Designing a nanobody against adenosylcobinamide kinase

The target is adenosylcobinamide kinase from Pseudobutyrivibrio: MVLVVGGSYQGKTDYASENFSNANCLNHLHLFIKERLEAGKIQQEILEEIRAIVTDGDWVIISDEIGNGVVPQQEFDRQWREVTGRILISLAKEATEVYKVVCGIAVKVK

The starting nanobody, numbered sequentially along its chain, is: QVQLVETGGGLVQPGGSLRLSCTASGFISSMDTMTWYRQAPGKQRELVAVISSNRGGINYTDSVRGRFTISRDNTKNMVYLQMNSLKPEDTAVYYCNVFGSESWGQGTQVTVSS

Structure prediction before any mutation:
């Protein structure tokens, strides 16, 4: 699979649709992770669910990097930031390519 | 966000079949992946099936593989789940959603009475 990351509103979706148009898309992975945490799932369960979704076919996974910027005050938002970062690290190890998109410009980091 | 309405649930005997429908109001991108989840009483919501707009984007949880079929009609903004060979352990509220959405519909109850 291919992983596309970056800050909010950096053009990740447009980059993926232009460059991986034949791939299946999991957009907003960070929001998926947030909802699964709110539902009481732990990091490993969430990661296994993502892996089950992308088992077959060609996939692009798109996520915000929510670990950048000011540390959140709420305990849940800190957990969400940490779990998202750890899941993205695991997915980046599995990805064939990793892109970071900044201001509409993609940098291939893997 | 997209609003989703699930229909087609009901009471069936073991070995029976049901076809669930999901109607989406609002915009769904051709890049969006659609999902079915289920929640049995006292359990967490679990993934059942996924379908993307591209080839090879259909996957099932192992417990339903070969019995359930997910399908999608983008022109009607519809997603379906054909459930065959139903078992008592398939009893749950079934939800459809767009991957990455934080909003859930009310779901549709499926009850398989042994």
């Amino acid at each position: 699979m291919v992983l596309v990351v970056g800050g909010s509103y950096q053009g990740k979706t447009d980059y993926a649709s232009e460059n991986f148009s034949n791939a299946n898309c999991l957009n907003h992975l960070h929001l998926f992770i947030k909802e699964r945490l709110e539902a009481g799932k732990i990091q490993q369960e969430i990661l296994e669910e993502i892996r089950a979704i992308v088992t077959d076919g060609d996939w692009v996974i798109i996520s915000d990097e929510i670990g950048n910027g000011v540390v959140p005050q709420q305990e849940f938002d800190r957990q969400w930031r940490e779990v998202t970062g750890r899941i993205l690290i695991s997915l980046a190890k599995e990805a064939t390519e990793v892109y970071k998109v900044v201001c509409g410009i993609a940098v291939k980091v893997k | 966000q997209v609003q989703l309405v699930e229909t087609g649930g009901g009471l069936v005997q073991p070995g029976g079949s049901l076809r669930l429908s999901c109607t989406a109001s609002g915009f769904i991108s051709s890049m969006d992946t659609m999902t079915w989840y289920r929640q049995a009483p006292g359990k967490q919501r679990e993934l059942v099936a996924v379908i993307s707009s591209n080839r090879g984007g259909i996957n099932y949880t192992d417990s339903v593989r070969g019995r359930f079929t997910i399908s999608r009609d983008n022109t009607k903004n519809m997603v379906y789940l054909q459930m065959n060979s139903l078992k008592p352990e398939d009893t749950a509220v079934y939800y459809c959603n767009v991957f990455g959405s934080e909003s859930w519909g009310q779901g549709t109850q499926v009850t398989v009475s042994s």

Every structure and outcome here is a computed prediction, with no experimental confirmation.

Would you keep the T33D+G57R variant or drop it? Drop it; predicted binding suffers badly. In the starting binder, T33 of CDR1 hydrogen-bonds to the backbone of target C25 and rests against L26 and W59, while G57 of CDR2 only grazes the target. A charged aspartate may suit those hydrophobic neighbours poorly, but the variant cannot be placed reliably, and neither substitution can be blamed alone.

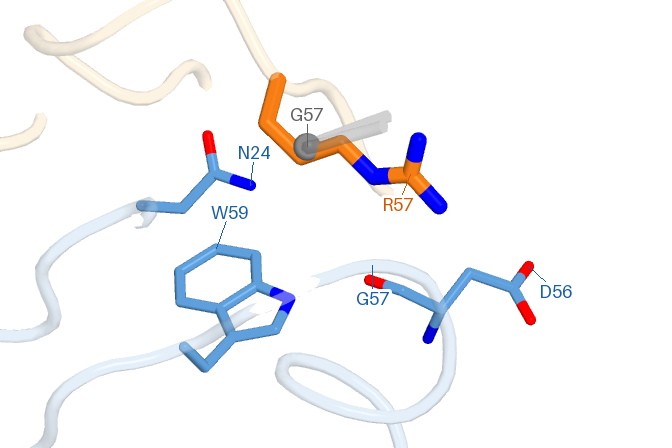
G57R is shown near target N24, D56, G57 and W59, with the old residue gray, the new one orange and the target's residues blue. Here and below, any dashes link polar atoms that lie close in one sampled model; only those that persist from model to model count as bonds in the text.

Is T33S+S52F expected to keep, gain or lose binding? It is likely to lose binding. The binder shifts to another pose, where S33 only brushes target N27. In CDR2, S52 gives up a hydrogen bond to target N24 and contact with W59, and its phenylalanine replacement lies against L26, F32 and I53. The new hydrophobic contacts apparently do not repay the losses.

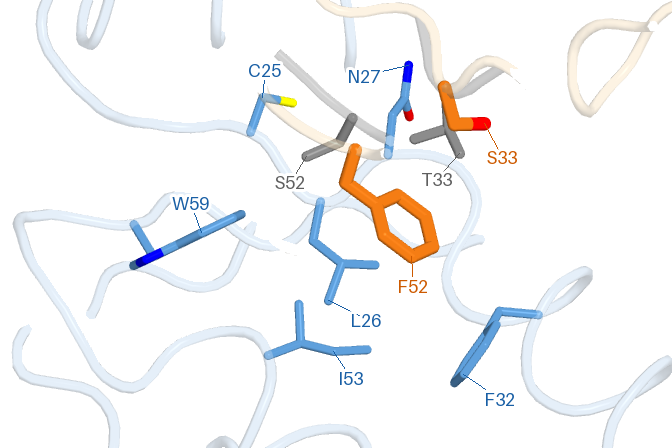
T33S+S52F is shown with target C25, L26, N27, F32, I53 and W59, the old binder laid onto the new pose.

Imagine a binder that differs from the starting design only by N54G. How would its affinity compare? It is predicted to be higher, and this variant becomes the parent for further substitutions. The CDR2 asparagine touches target A23 and hydrogen-bonds to its backbone, whereas glycine uses its own backbone to bond with target N24. Glycine's flexibility may help the loop settle there.

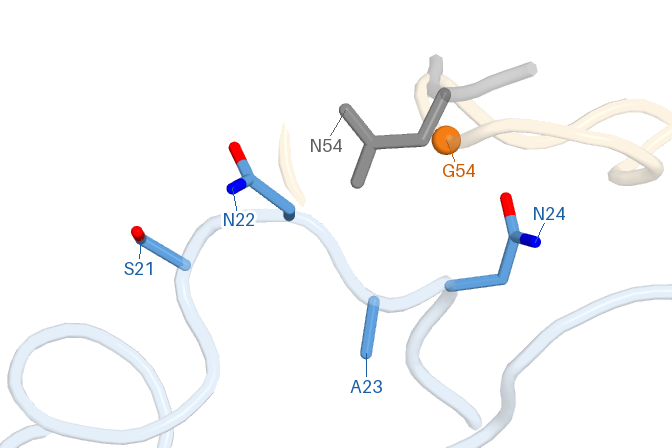
N54G is shown beside target S21, N22, A23 and N24.

Is binding diminished in the S52Y+G56A variant? Yes, the prediction falls far below the parent's, and no dependable pose emerges. The binder's small S52 fits against target N24 and W59, and its neighbour G56 skims the same patch. Tyrosine may be too bulky here, as phenylalanine may be, though neither is tested alone.

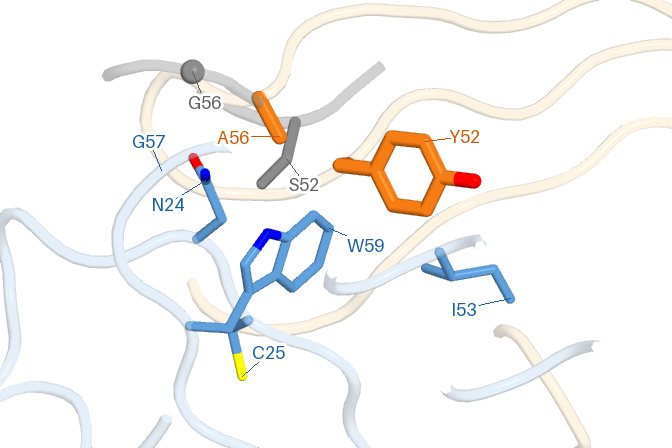
S52Y+G56A is shown with target N24, C25, I53, G57 and W59.

Does G54D hurt binding? Yes, it is predicted to. The aspartate finds no lasting partner, and the backbone hydrogen bonds from binder positions 54 and 55 to target N24 both disappear. The added side chain seems to disturb the way this loop presents its backbone.

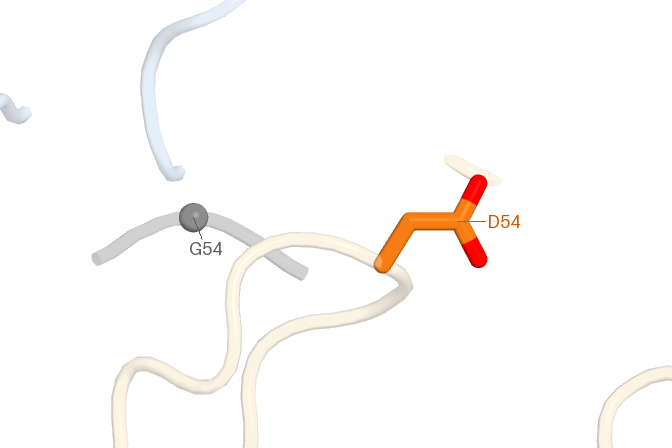
G54D is shown with the old binder laid onto the new pose and no target residue near enough to draw.

Would you keep G57N or drop it? Drop it; modelled binding suffers. Where the binder's glycine hardly meets target N24 and W59, asparagine presses on both and hydrogen-bonds to the backbone of target D56. However, binder G54 loses its bond to target N24, among other losses, so filling this space may cost the loop its fit.

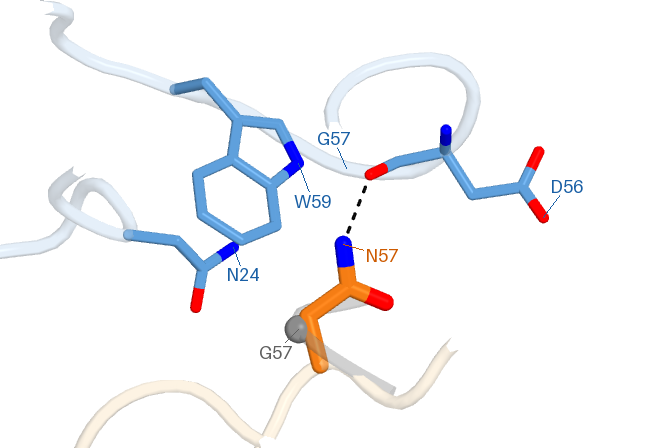
G57N is shown against target N24, D56, G57 and W59.

Should we expect G54E+G56K to keep, gain or lose binding? It is likely to keep about the same binding, and the parent stays. Binder positions 54 and 55 again lose their backbone bonds to target N24, but K56 lies against that residue and hydrogen-bonds to the backbone of target N22. The gain may offset the loss.

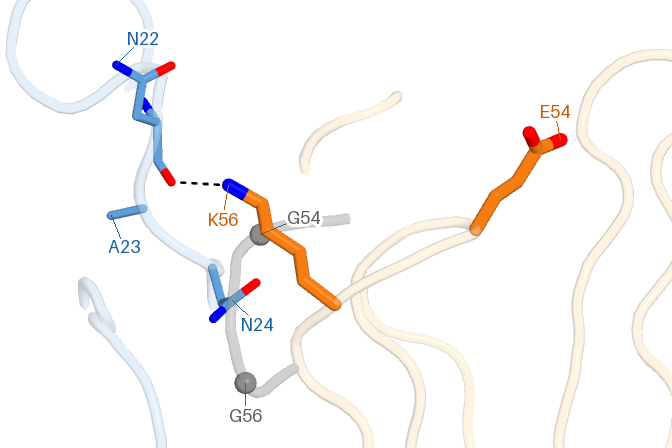
G54E+G56K is shown near target N22, A23 and N24, the old binder laid onto the new pose.

Suppose the parent carries T33I+G54Y. How would its affinity compare? It is predicted to be far lower. Isoleucine lacks the hydroxyl that binder T33 can offer the backbone of target C25, and tyrosine puts a large ring in place of the flexible G54. Either could matter, but without a trustworthy pose the cause stays open.

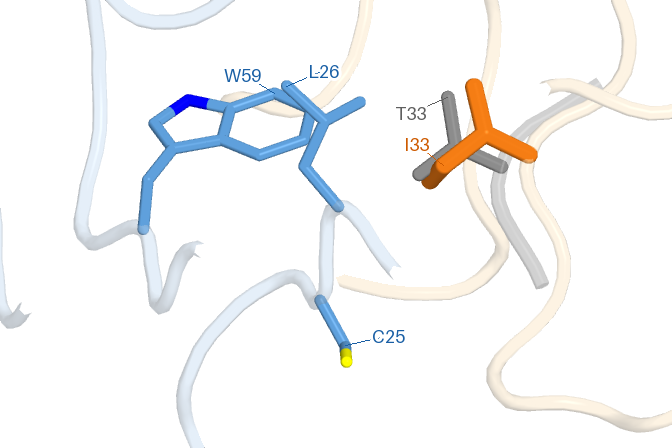
T33I is shown with target C25, L26 and W59.

Is binding diminished by S52P+F99L? Yes, the computed loss is large. Proline still meets target N24 and W59 but lacks the serine's hydrogen bond. In CDR3, F99 spreads across target L26, N27, L29, F32 and I53, while leucine reaches only L26 and F32. A lost polar bond and a less well covered hydrophobic patch may both contribute.

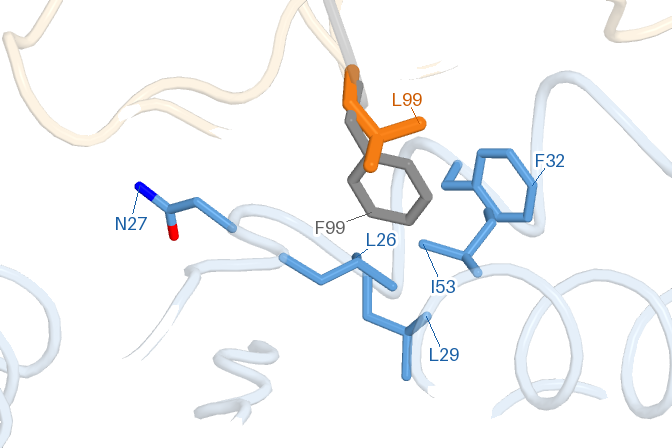
F99L is shown among target L26, N27, L29, F32 and I53.

Does G57V+G100F hurt binding? Yes, severely, according to the prediction. Both binder glycines make only faint contact. Valine now rests on target N24, D56 and W59, and F100 in CDR3 meets target L31, F32 and E35 while forming a backbone bond with N27. Yet binder T33 and S52 both lose target W59, suggesting that the extra bulk displaces existing contacts.

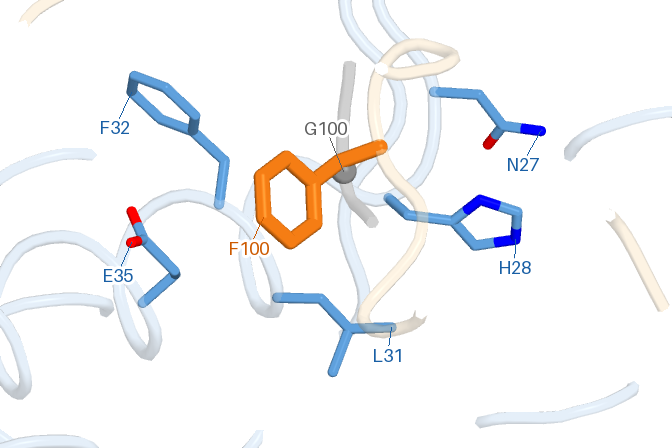
G100F is shown with target N27, H28, L31, F32 and E35.

Would you keep the G100R variant or drop it? Drop it; expected binding falls sharply. Glycine lightly skirts target N27, H28, L31 and F32, whereas arginine leans on H28. Nearby, binder E102 loses its contact with target L31 and its salt bridge to K34. As with phenylalanine, a large side chain at 100 may unsettle the surrounding fit.

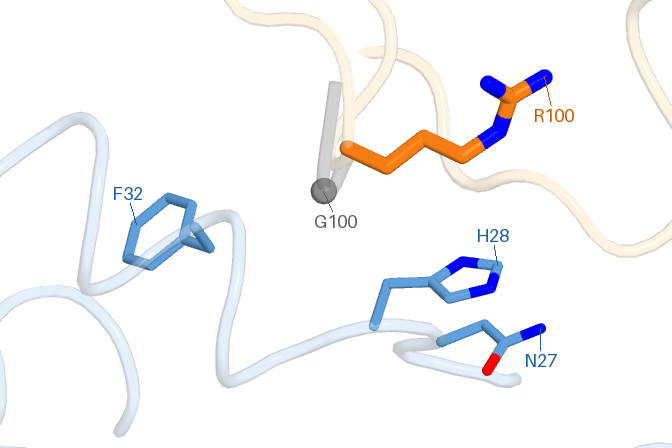
G100R is shown beside target N27, H28 and F32.

Is G56M expected to keep, gain or lose binding? It is likely to keep it at much the same level, so the parent stays. Like the glycine, methionine only brushes target N24. Binder G57 gains a backbone bond to that residue, while T33 and S52 lose target W59 and framework Y37 loses its bond to target E49. These shifts appear to balance.

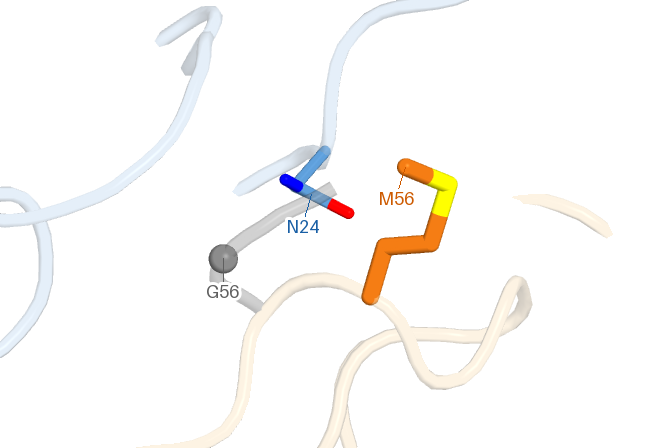
G56M is shown near target N24, the old binder laid onto the new pose.

Imagine the parent with only F99Y changed. How would its affinity compare? It is predicted to be much lower. The ring retains target L26, N27, F32 and I53 but loses L29. Binder E102 also leaves target L31, and binder W104 loses its hydrogen bond to target E35. The added hydroxyl probably sits poorly in this largely hydrophobic patch.

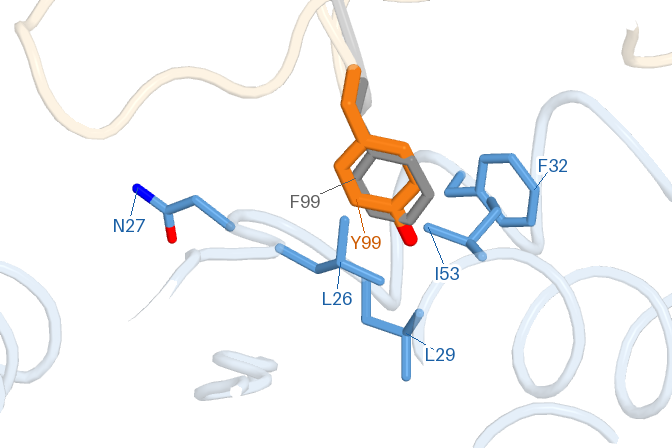
F99Y is shown among target L26, N27, L29, F32 and I53.

Is binding diminished in the S30R+R55E variant? No, it is predicted to be enhanced, and both substitutions pass into the parent. In CDR1, S30 has no stable contact, but the longer arginine hydrogen-bonds to the backbones of target S17 and S21. Binder position 55 keeps its backbone bond to target N24 despite the charge reversal. Arginine's reach is a plausible explanation, though the two effects are not separated.

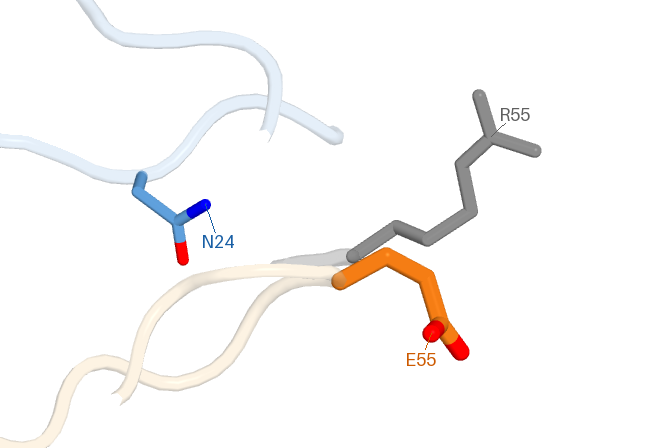
R55E is shown next to target N24.

Does E102S hurt binding? Yes, modelled binding weakens. The CDR3 glutamate lies against target L31 and forms a salt bridge with K34, while the short, neutral serine touches E35 instead. Binder Y37 regains a bond to target E49 that this parent lacks, but that apparently cannot make up for the missing charge pair and lost framework bonds at Q44 and R45.

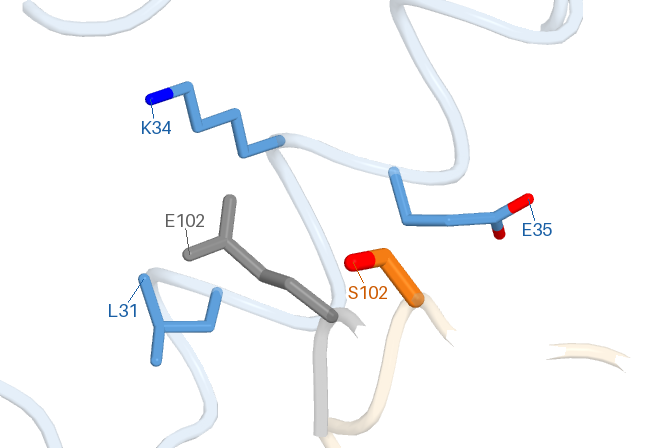
E102S is shown with target L31, K34 and E35.

Would you keep S53N+N59M or drop it? Keep it; predicted binding improves, making this the parent. In CDR2, position 53 only grazes target N24 before and after. Binder N59 hardly reaches target A52 and I53, whereas methionine settles against I53. That hydrophobic match may explain the gain, although neither substitution is tried alone.

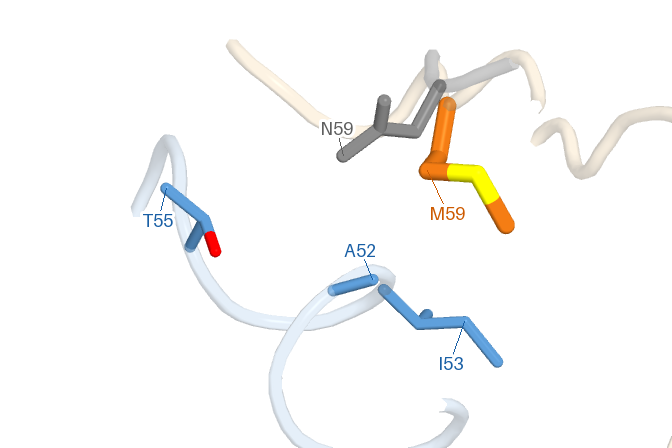
N59M is shown beside target A52, I53 and T55.

Should G56A keep, gain or lose binding? It is expected to keep it roughly unchanged, and the parent stays. Alanine's methyl group turns a glancing contact with target D56 into a closer one, without evident benefit. This tolerance points toward S52Y as the trouble in the earlier round with G56A, though the parent differs.

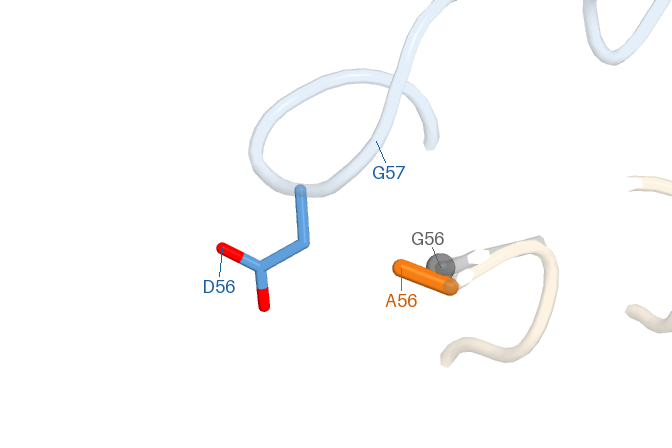
G56A is shown near target D56 and G57.

The best design overall carries S30R+S53N+N54G+R55E+N59M and has a confidently modelled interface, with predicted binding far better than at the start: QVQLVETGGGLVQPGGSLRLSCTASGFISRMDTMTWYRQAPGKQRELVAVISNGEGGIMYTDSVRGRFTISRDNTKNMVYLQMNSLKPEDTAVYYCNVFGSESWGQGTQVTVSS

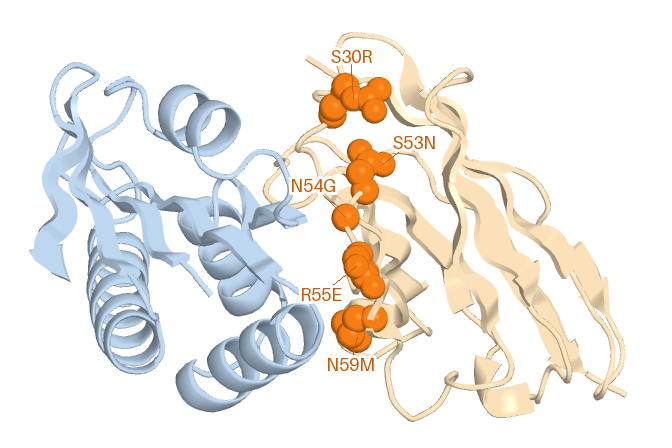
The whole final complex is shown with the target pale blue, the binder pale orange and the side chains that differ from the start as orange spheres.

What does this target want from a binder? In CDR3, the predictions favor phenylalanine at 99 against target L26, L29 and F32, glycine at 100, and glutamate at 102 to pair with target K34. In CDR2, they favor a small serine at 52 and glycines at 54 and 57, with position 52 and the backbone of 54 and 55 hydrogen-bonding to target N24. Paired substitutions also support threonine at 33 by target C25, a far-reaching arginine at 30 alongside E55, and a hydrophobic methionine at 59 on target I53 alongside N53. The framework adds modelled salt bridges, never varied directly, from R45 to target E35 and from E46 to target K41.

Binder position 56 appears tolerant. The predictions disfavor a hydroxyl on the ring at 99, bulk at 100, aspartate at 54, asparagine at 57 and loss of the charge at 102, and probably aromatic rings at 52. Against this target, a side chain that adds contacts of its own can still lower predicted binding when its neighbours lose theirs.